User: How does an antibody grip a surface that mixes exposed charges with small hydrophobic patches? This site on a PepSY domain-containing protein from Actinomycetota has both, spread over helices, loops and strands.

Target: MDEDHIREHAEKHGKATVAGDLKTAGSDLTPEAVDQAPEVMKAMPRELTGSEVTRVEKDGDAYVAIIEYSGDGAETKVASKWEEREGRHRIVDLRVL

Starting antibody Fv: VH: QVQLVQSGAEVKKPGSSVKVSCKASGGSVSSRKISWVRQAPGQGLEWMGWIFINSGITNYAQKFQGRVIITADESSNTAYMELNSLKSEDTAVYYCAKYQYITRRIGGGYTYKLEVIWGQGTMVTVSS VL: DIVLTQTPLSLPVSLGDQASISCRSSQSVDPDDPFNKLHWYLQKPGQSPKLLIYKISNRASGVPDRFSGSGSGTDFTLKISRVEAEDLGVYFCSQIDLQPEVTFGAGTKLELK

Modelled complex:
């Protein structure tokens, strides 16, 4: 697992979220991160128009990718924490910044 | 090991408000979401809303929109539910609950077990 | 909004009987949708509810294997293979969605004949 692969995956996750593709976006989340999704969605613009991964940082054995969501003239930054789980990258924690 | 302890029973007059507290204590808690559920005597369970203690972000059931206010104090790990303009129909036991998944690594895989911790309930009686 | 319909509302049994409780949802539960989940609770008199089954068929910690959950689409079932005295009480199904609302069924009272 390296920074470039996490950045690429986080970009795909953001695009799926903007498109409303909950199956694809949700497949990246562990069950405990799924329980955090309502907090994130409530804090975001209602009509998303774009997303951008603005930063990826290593955090121990994990990576934190900052995803900036835009829509309705507003922007919301979300910290996504990614870990390797059973041979794939999964989001284990979500935080609104 | 996590416990949710609620404030004591209350008797209220119609038109007044009640504020019930729910303090999370004990153990390490991975989820900060607290839900509020009520149960009128002899009736079923009715979800009122939830709060994330860390951010203060809430969502309310449509039935309670405009009457319920759920707040939190992160420093004391306490959530509050305030219900305004009380009617006799609001007589119920009010519960807080905490829903969380516990991740365990077993062999080469992961398991995700749901745990739900309920407060002891707070009886609120609304009578003239 | 999701509506959950439980049947029966009252289920008289003798100890040792098999019991079956139904929950029908107005919104299908897609197993590939991580946000829409269906759970079962037991509430004994004077107690808070307790989680029995989560995500249709997974037993919560400490729940005996005589309890099983099954179902797909809109139709879900909780079964008790041999009813014991501690199983008496009211059973609720519950569905959570992403909006996020939590819905409970009206409950099924499991009681002695």
């Amino acid at each position: 697992m390296d920074e470039d692969h996490i950045r690429e995956h986080a970009e795909k996750h953001g695009k799926a979220t903007v498109a409303g593709d909950l199956k694809t976006a949700g497949s990246d989340l562990t069950p405990e991160a799924v329980d955090q999704a309502p907090e994130v969605m409530k804090a975001m613009p209602r009509e998303l128009t774009g997303s951008e991964v603005t930063r990826v940082e290593k955090d121990g054995d994990a990576y934190v990718a900052i995803i900036e969501y835009s829509g309705d003239g507003a922007e919301t930054k979300v910290a996504s924490k990614w870990e390797e789980r059973e041979g794939r990258h999964r989001i284990v924690d979500l935080r609104v910044l | 090991q996590v416990q949710l302890v609620q404030s004591g029973a209350e008797v209220k007059k119609p038109g007044s408000s009640v504020k019930v507290s729910c303090k999370a204590s004990g153990g390490s808690v991975s989820s900060r979401k607290i839900s509020w559920v009520r149960q009128a005597p002899g009736q079923g369970l009715e979800w009122m809303g939830w709060i994330f203690i860390n951010s203060g972000i809430t969502n309310y059931a449509q039935k309670f929109q405009g009457r319920v206010i759920i707040t939190a104090d992160e420093s004391s790990n306490t959530a509050y539910m305030e219900l305004n303009s009380l009617k006799s129909e609001d007589t119920a036991v009010y519960y807080c609950a905490k829903y969380q998944y516990i991740t365990r690594r077993i062999g080469g895989g992961y398991t995700y077990k749901l745990e739900v911790i309920w407060g002891q309930g707070t009886m609120v009686t609304v009578s003239s | 909004d999701i509506v959950l319909t439980q049947t029966p509302l009252s289920l008289p049994v003798s100890l040792g009987d098999q019991a079956s409780i139904s929950c029908r949802s107005s919104q299908s539960v897609d197993p590939d949708d991580p946000f829409n989940k269906l759970h079962w609770y037991l509430q004994k008199p004077g107690q808070s509810p307790k989680l029995l089954i989560y995500k249709i068929s997974n037993r919560a910690s400490g729940v005996p294997d005589r309890f099983s959950g099954s179902g797909s689409g809109t139709d879900f079932t909780l079964k008790i293979s041999r009813v014991e005295a501690e199983d008496l009480g009211v059973y609720f199904c519950s569905q959570i969605d992403l909006q996020p609302e939590v819905t409970f069924g009206a409950g099924t009272k499991l009681e002695l004949k």

Model: It has to bury the greasy parts without leaving polar groups unpartnered. All structures and binding effects here are computed and may be mistaken. Binder residues are marked HC for heavy chain or LC for light chain, numbered sequentially along each; unmarked residues are the target's. Each candidate is built on, and compared with, the best design so far.

User: What comes of HC Arg32 to Phe and HC Phe52 to Trp? The arginine sits near the like charge of target Arg95, and the phenylalanine packs against Gln36 and Glu39.

Model: This candidate ranks far lower. HC Phe32 finds no steady partner, HC Trp52 packs only against Gln36, and HC Asn54 loses its hydrogen bond to Glu39. The larger ring may unsettle CDR-H2, though either edit could be responsible.

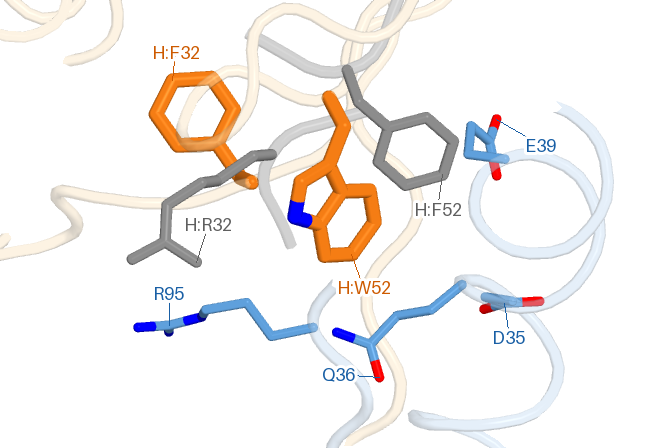
HC Phe52 to Trp and HC Arg32 to Phe near Gln36, Glu39 and Arg95, with old side chains gray, new ones orange and the target blue. These views use one predicted model apiece and draw its polar contacts as dashes; the text goes by what most predictions agree on, which may be fewer bonds.

User: How about HC Arg32 to Lys, HC Tyr110 to Asp and LC Phe35 to His? HC Tyr110 lies against target Arg85 and Glu86, and LC Phe35 against Leu22, Gly26, Leu29, Val34 and Ala37.

Model: It ranks lower. The lysine has no steady contact, the aspartate forms a salt bridge with Arg85, and the histidine keeps only Leu22, bonding to its backbone. The new polar contacts probably cannot repay the lost aromatic packing.

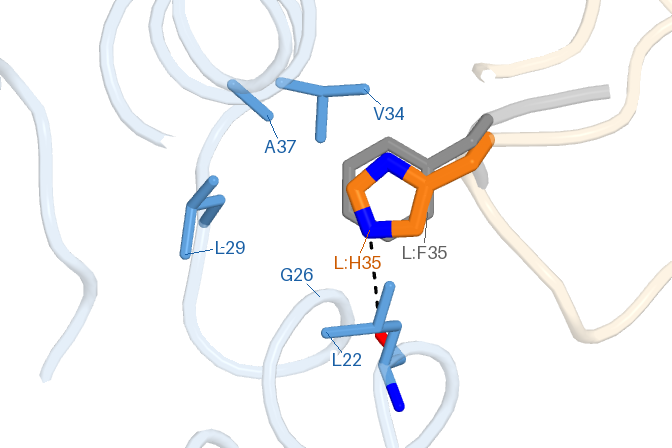
LC Phe35 to His beside Leu22, Gly26, Leu29, Val34 and Ala37.

User: Suppose those same contacts are changed by HC Phe52 to Trp, HC Tyr110 to Phe and LC Phe35 to Asn?

Model: The result ranks far lower, with no reliable binding pose. A small amide seems a poor match for the hydrophobic patch around Leu22, but its effect cannot be separated from the others.

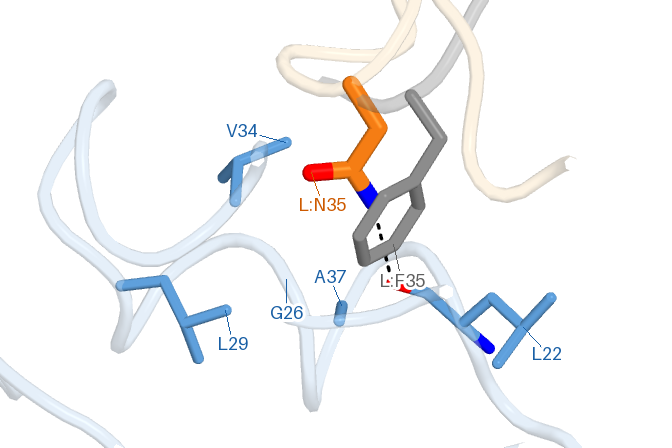
LC Phe35 to Asn with Leu22, Gly26, Leu29, Val34 and Ala37.

User: Next come HC Lys33 to Ala, HC Lys113 to Glu and LC Lys37 to Asn. The first lysine grazes target Asp35, the second has no steady contact, and the third forms a salt bridge with Asp35.

Model: Together they rank lower. None of the replacements engages the target. HC Arg32 pairs with Asp35 instead, while the hydrogen bonds from HC Asn54 to Glu39 and HC Tyr110 to Glu86 disappear. Shedding so much positive charge may be costly against an acidic surface.

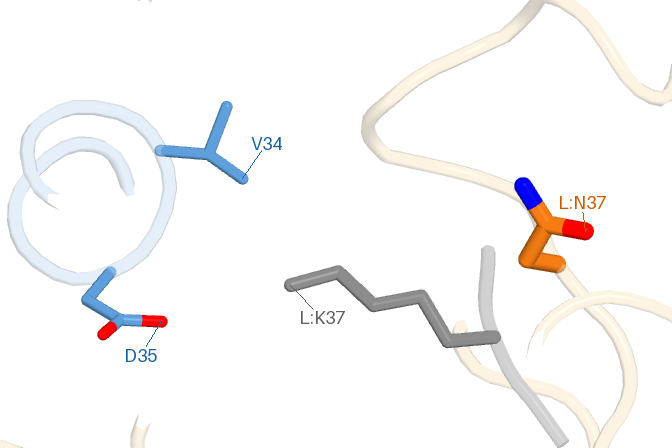
LC Lys37 to Asn near Val34 and Asp35.

User: And HC Lys33 to Ser, HC Ile102 to Val and HC Thr103 to Ala? Besides the lysine's brush with Asp35, only the threonine makes steady contact, hydrogen bonding to target Glu32.

Model: This set also ranks lower. The alanine only skims Glu32, and the serine and valine make no steady contact. HC Trp50 leaves Pro38 and HC Asn54 again releases Glu39, so the cost may come from a shift in CDR-H2.

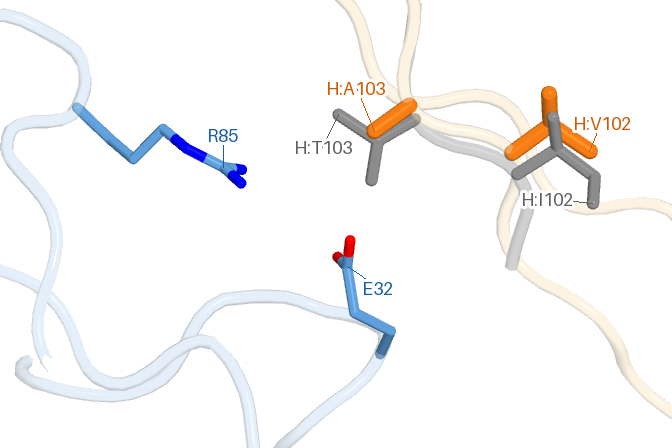
HC Thr103 to Ala and HC Ile102 to Val, shown with Glu32 and Arg85.

User: What about LC Phe35 to Tyr, LC Lys37 to His and LC Leu98 to Met? They involve the hydrophobic patch, the Asp35 salt bridge, and the leucine's packing against target Leu22, Ala37 and Met41.

Model: The candidate ranks about level, and the starting design stays. The tyrosine still covers Leu22, Gly26 and Val34, the methionine keeps Leu22, and the histidine just reaches Val34. The salt bridge therefore looks dispensable, at least in this combination.

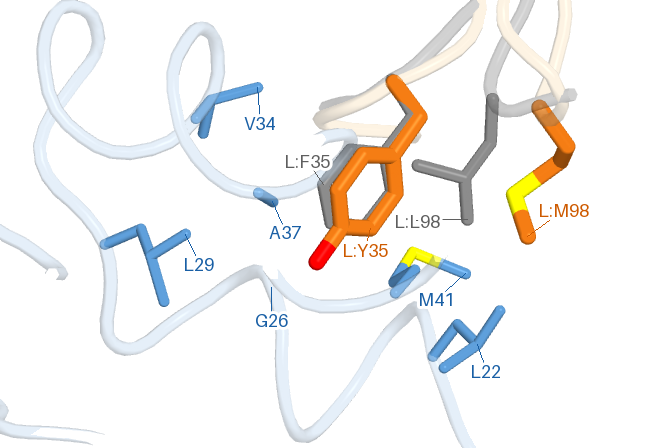
LC Phe35 to Tyr and LC Leu98 to Met around Leu22, Val34, Ala37 and Met41.

User: Take HC Arg32 to Pro, near target Arg95, HC Tyr110 to Phe, against Arg85 and Glu86, and LC Pro34 to Ser, against Gly26.

Model: That ranks far lower and yields no dependable pose. Proline restricts the backbone, so adding one to CDR-H1 and removing one from CDR-L1 could reshape both loops.

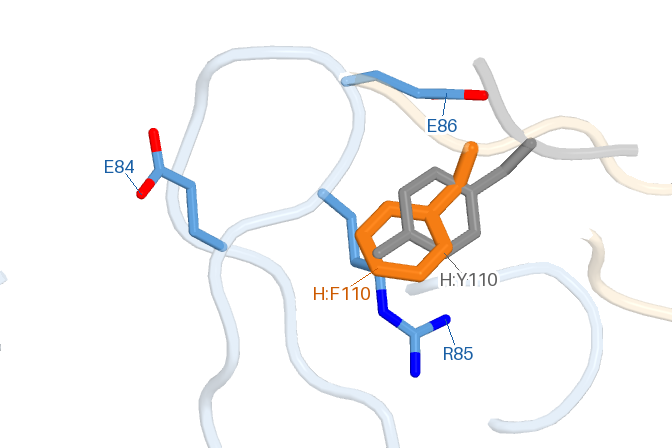
HC Tyr110 to Phe beside Glu84, Arg85 and Glu86.

User: HC Gly108 lightly touches target Glu86, as LC Asp32 does Lys23. What follows from HC Gly108 to Lys and LC Asp32 to Tyr?

Model: The pair ranks far lower, and no trustworthy complex emerges. Such faint contacts do not explain it; the glycine or aspartate may help set its loop's shape.

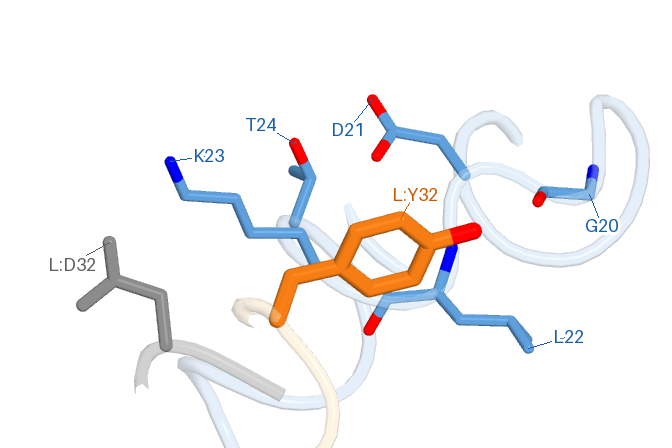
LC Asp32 to Tyr, laid onto the earlier design's pose, near Leu22, Lys23 and Thr24.

User: HC Tyr112 packs against target Thr30, Pro31 and Glu32 and hydrogen bonds to Arg85. What if HC Tyr112 to Val joins LC Phe35 to Leu and LC Leu98 to Val at the hydrophobic patch?

Model: The candidate ranks far lower. HC Val112 keeps only Pro31, LC Leu35 only Leu22, and LC Val98 hardly reaches Met41. Hydrophobicity alone seems insufficient when side chains are too small to cover the surface.

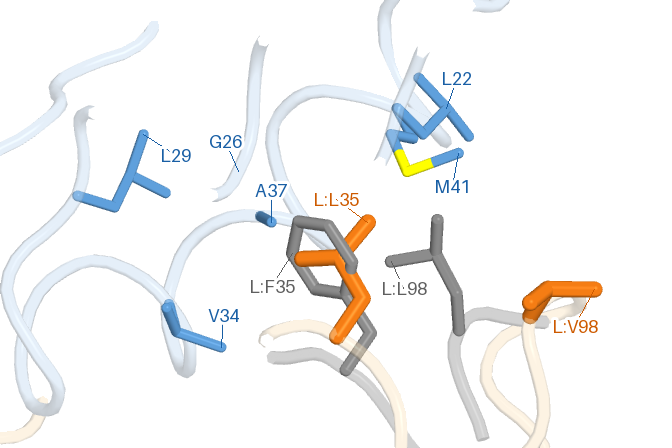
LC Phe35 to Leu and LC Leu98 to Val among Leu22, Val34, Ala37 and Met41.

User: Consider HC Tyr99 to Leu, HC Tyr101 to Gln and LC Leu98 to Asn. The first tyrosine brushes target Asp35, the second packs against Pro31 and Glu32, and the leucine sits by Leu22, Ala37 and Met41.

Model: These rank far lower. HC Leu99 packs against Asp35 and HC Gln101 bonds to the Glu32 backbone, but LC Asn98 loses steady contact, and HC Tyr110 drops its backbone bond to Glu86. A polar group facing the hydrophobic patch is one plausible cause.

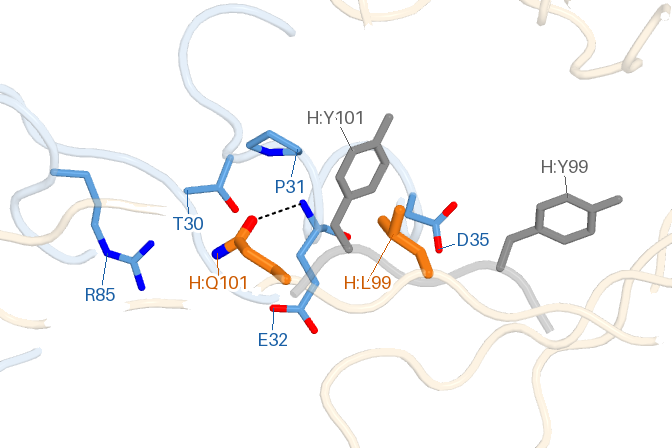
HC Tyr101 to Gln and HC Tyr99 to Leu near Pro31, Glu32 and Asp35.

User: How do HC Thr58 to Pro, HC Gly109 to Asn and HC Tyr112 to Trp fare? The first two positions graze target Lys42 and Glu86, and the tyrosine spans Pro31 and Arg85.

Model: They rank far lower. The proline and asparagine lack steady contacts, and the tryptophan holds Pro31 without bonding to Arg85. CDR-H2 also loses contacts with Pro38, Glu39 and Lys42, perhaps because proline distorts it.

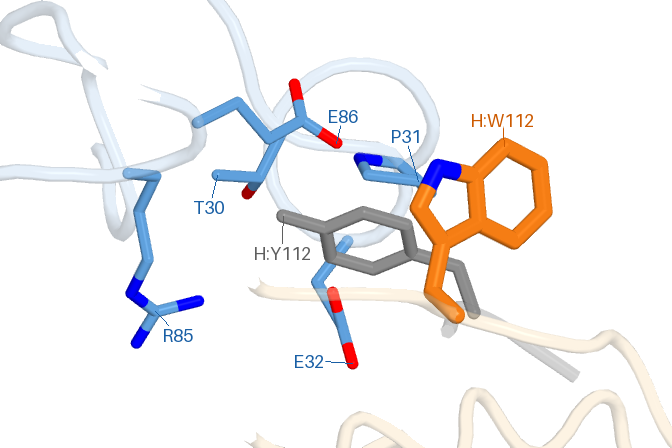
HC Tyr112 to Trp with Thr30, Pro31, Glu32, Arg85 and Glu86.

User: What about HC Thr103 to Ala with LC Gln99 to Leu? The threonine bonds to target Glu32, and the glutamine has no steady contact.

Model: This candidate ranks higher and becomes the best design so far, with both edits kept. LC Leu99 packs against Met41, HC Ala103 skims Glu32 and Arg85, and HC Thr58 gains a backbone bond to Lys42, although LC Leu98 leaves Leu22. The same alanine appears earlier in a lower-ranking set, so covering Met41 is the likelier benefit, though it is not isolated.

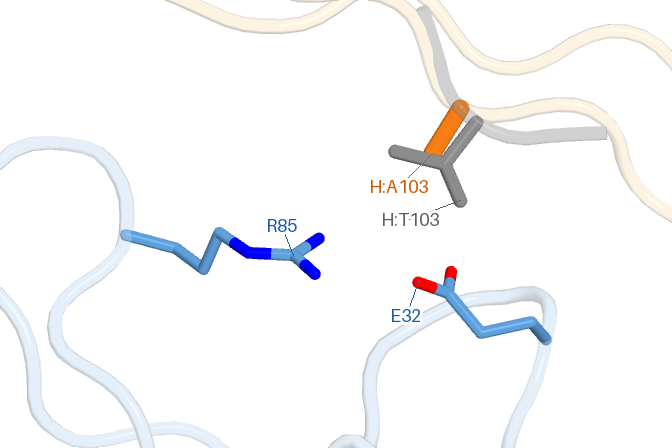
HC Thr103 to Ala near Glu32 and Arg85.

User: From there, what of HC Leu114 to Gln, LC Asp32 to Asn and LC Phe35 to Leu? The leucine has no steady target contact, the aspartate brushes Lys23, and the phenylalanine covers the hydrophobic patch.

Model: The combination ranks far lower, without a credible pose. Losing the ring may again uncover the patch, though the other edits could disturb the loops themselves.

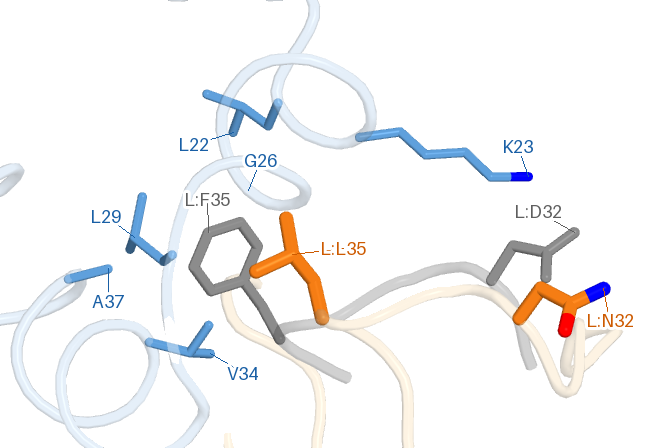
LC Phe35 to Leu and LC Asp32 to Asn around Leu22, Lys23, Val34 and Ala37.

User: HC Asn54 hydrogen bonds to target Glu39, and HC Asn59 to Lys42. What happens with HC Asn54 to Gln and HC Asn59 to Lys?

Model: That ranks far lower, and the prediction settles on no clear pose. Glutamine may overshoot Glu39, while lysine would set a positive charge beside Lys42.

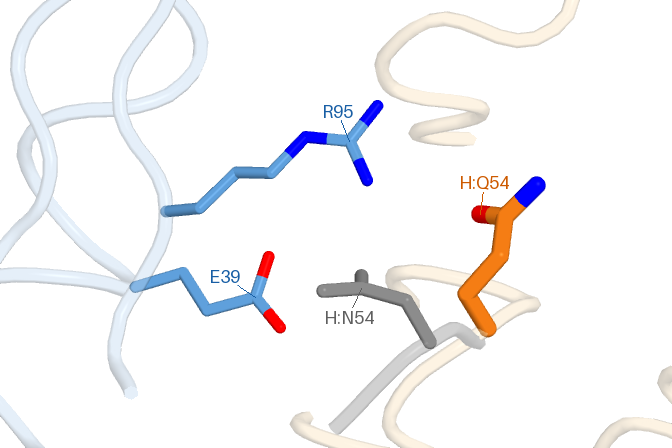
HC Asn54 to Gln with Glu39 and Arg95.

User: And HC Ser55 to Asp, HC Gly109 to Leu and LC Pro34 to Lys? The serine bonds to target Glu39, the glycine grazes Glu86, and the proline rests against Gly26.

Model: This candidate ranks far lower, its placement again uncertain. Aspartate would likely repel Glu39 where serine can donate a hydrogen bond, and losing the proline may loosen CDR-L1.

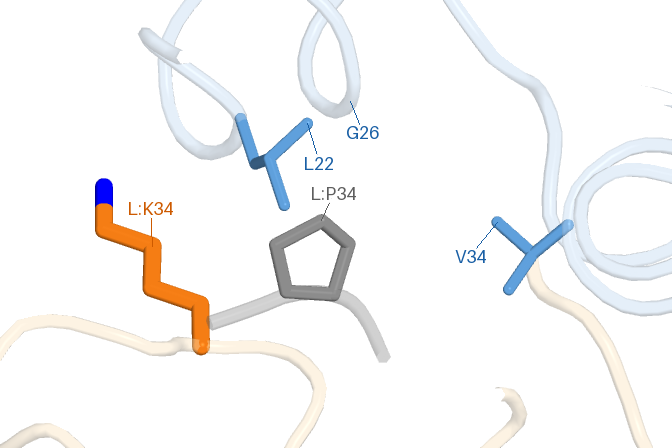
LC Pro34 to Lys, laid onto the earlier design's pose, beside Leu22, Gly26 and Val34.

User: What about HC Tyr99 to Met, HC Gly109 to Arg and LC Pro100 to Gly? The first two lightly touch target Asp35 and Glu86, and the proline currently has no steady contact.

Model: The trio ranks higher and carries forward as the best design so far. The new residues only brush Asp35, Glu86 and Pro38, respectively, while HC Thr58 loses its bond to Lys42 and LC Leu98 loses some packing. These contacts do not explain the gain; arginine's charge near Glu86 or altered loop shapes might.

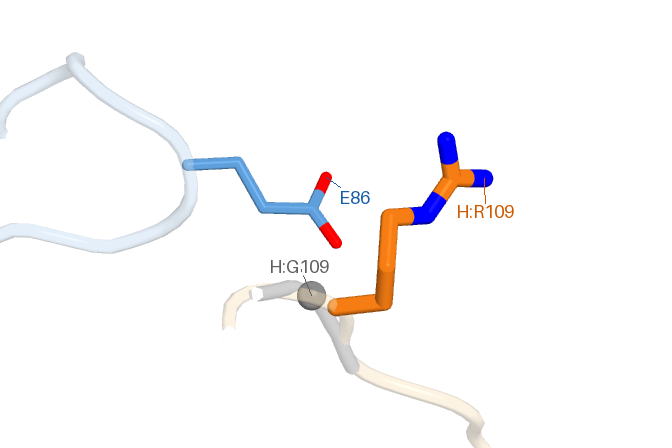
HC Gly109 to Arg near Glu86.

User: Now take HC Arg32 to Lys, HC Tyr112 to Phe and LC Phe35 to Tyr. In this design the arginine forms a salt bridge with target Asp93, bonds to Gln36 and the Leu94 backbone, and packs against Arg95. The tyrosine bonds to Arg85, and the phenylalanine lies on its patch.

Model: The candidate ranks far lower. Lysine keeps none of that network, and HC Phe112 packs against Thr30 and Pro31 but lacks the hydroxyl for Arg85. LC Tyr35 stays well packed and appears earlier in a level candidate, so the HC edits are the stronger suspects.

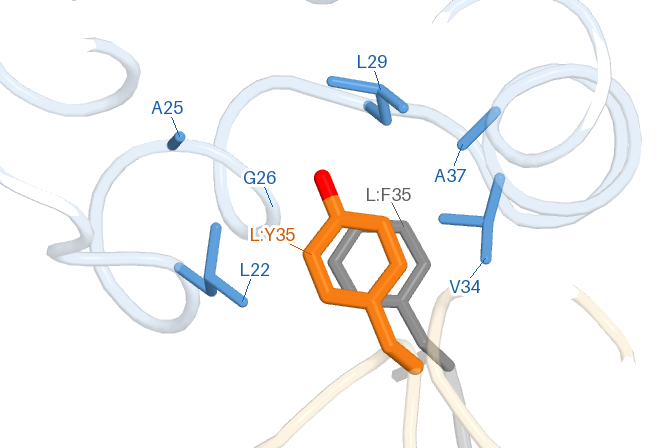
LC Phe35 to Tyr with Leu22, Gly26, Val34 and Ala37.

User: How about HC Tyr101 to Ser, HC Arg104 to Ser and LC Lys37 to Gln? The tyrosine packs against target Pro31, Glu32 and Asp35, the arginine has no steady contact, and the lysine now only grazes Val34 and Asp35.

Model: This ranks higher, and all its edits enter the best design so far. HC Ser101 still packs against Pro31 and Glu32, and bonds to Asp35 through both backbone and side chain. HC Ser104 has no steady contact, LC Gln37 brushes Val34, and HC Tyr112 leaves Glu32. The small serine plausibly lets the loop approach Asp35, though the edits share the credit.

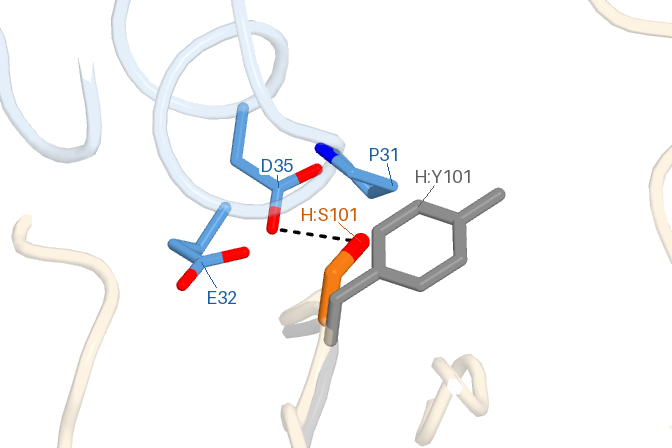
HC Tyr101 to Ser beside Pro31, Glu32 and Asp35.

User: Which design comes out best overall?

Model: That last candidate, which ranks far higher than the start and has a confidently predicted interface. It carries HC Met99, Ser101, Ala103, Ser104 and Arg109, and LC Gln37, Leu99 and Gly100.

Final sequence: VH: QVQLVQSGAEVKKPGSSVKVSCKASGGSVSSRKISWVRQAPGQGLEWMGWIFINSGITNYAQKFQGRVIITADESSNTAYMELNSLKSEDTAVYYCAKMQSIASRIGGRYTYKLEVIWGQGTMVTVSS VL: DIVLTQTPLSLPVSLGDQASISCRSSQSVDPDDPFNQLHWYLQKPGQSPKLLIYKISNRASGVPDRFSGSGSGTDFTLKISRVEAEDLGVYFCSQIDLLGEVTFGAGTKLELK

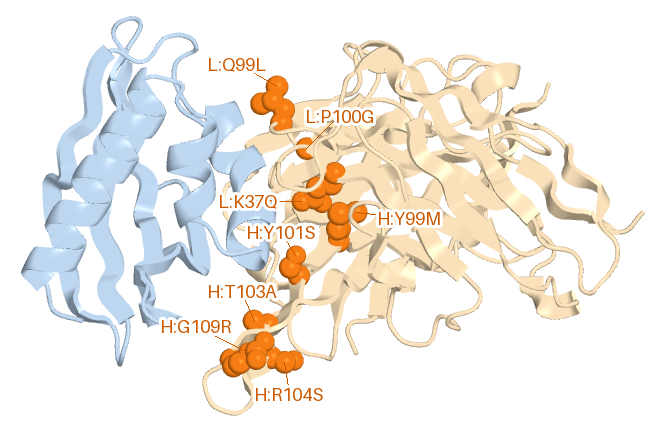
The final complex, with the target pale blue, the binder pale orange and side chains that differ from the start as orange spheres.

User: So what does this target want from a binder?

Model: The predictions favor broad hydrophobic cover bordered by well-placed hydrogen bonds, although grouped edits leave each preference tentative. The patch around target Leu22, Val34 and Met41 suits an aromatic ring at LC position 35, supported by LC Pro34, Leu98 and Leu99. HC Trp50, Phe52 and Ile57 cover the stretch from Gln36 to Lys42.

Short, neutral polar side chains suit the helix's charges: HC Ser101 for Asp35, HC Asn54 and Ser55 for Glu39, and HC Asn59 for Lys42. HC Arg32 reaches Asp93 and Leu94, while HC Tyr110 and Tyr112 hold the Arg85 region.

The predictions argue against small or strongly polar residues on the hydrophobic patch, like charges facing Glu39 or Lys42, and even conservative replacements for HC Arg32 or Tyr112.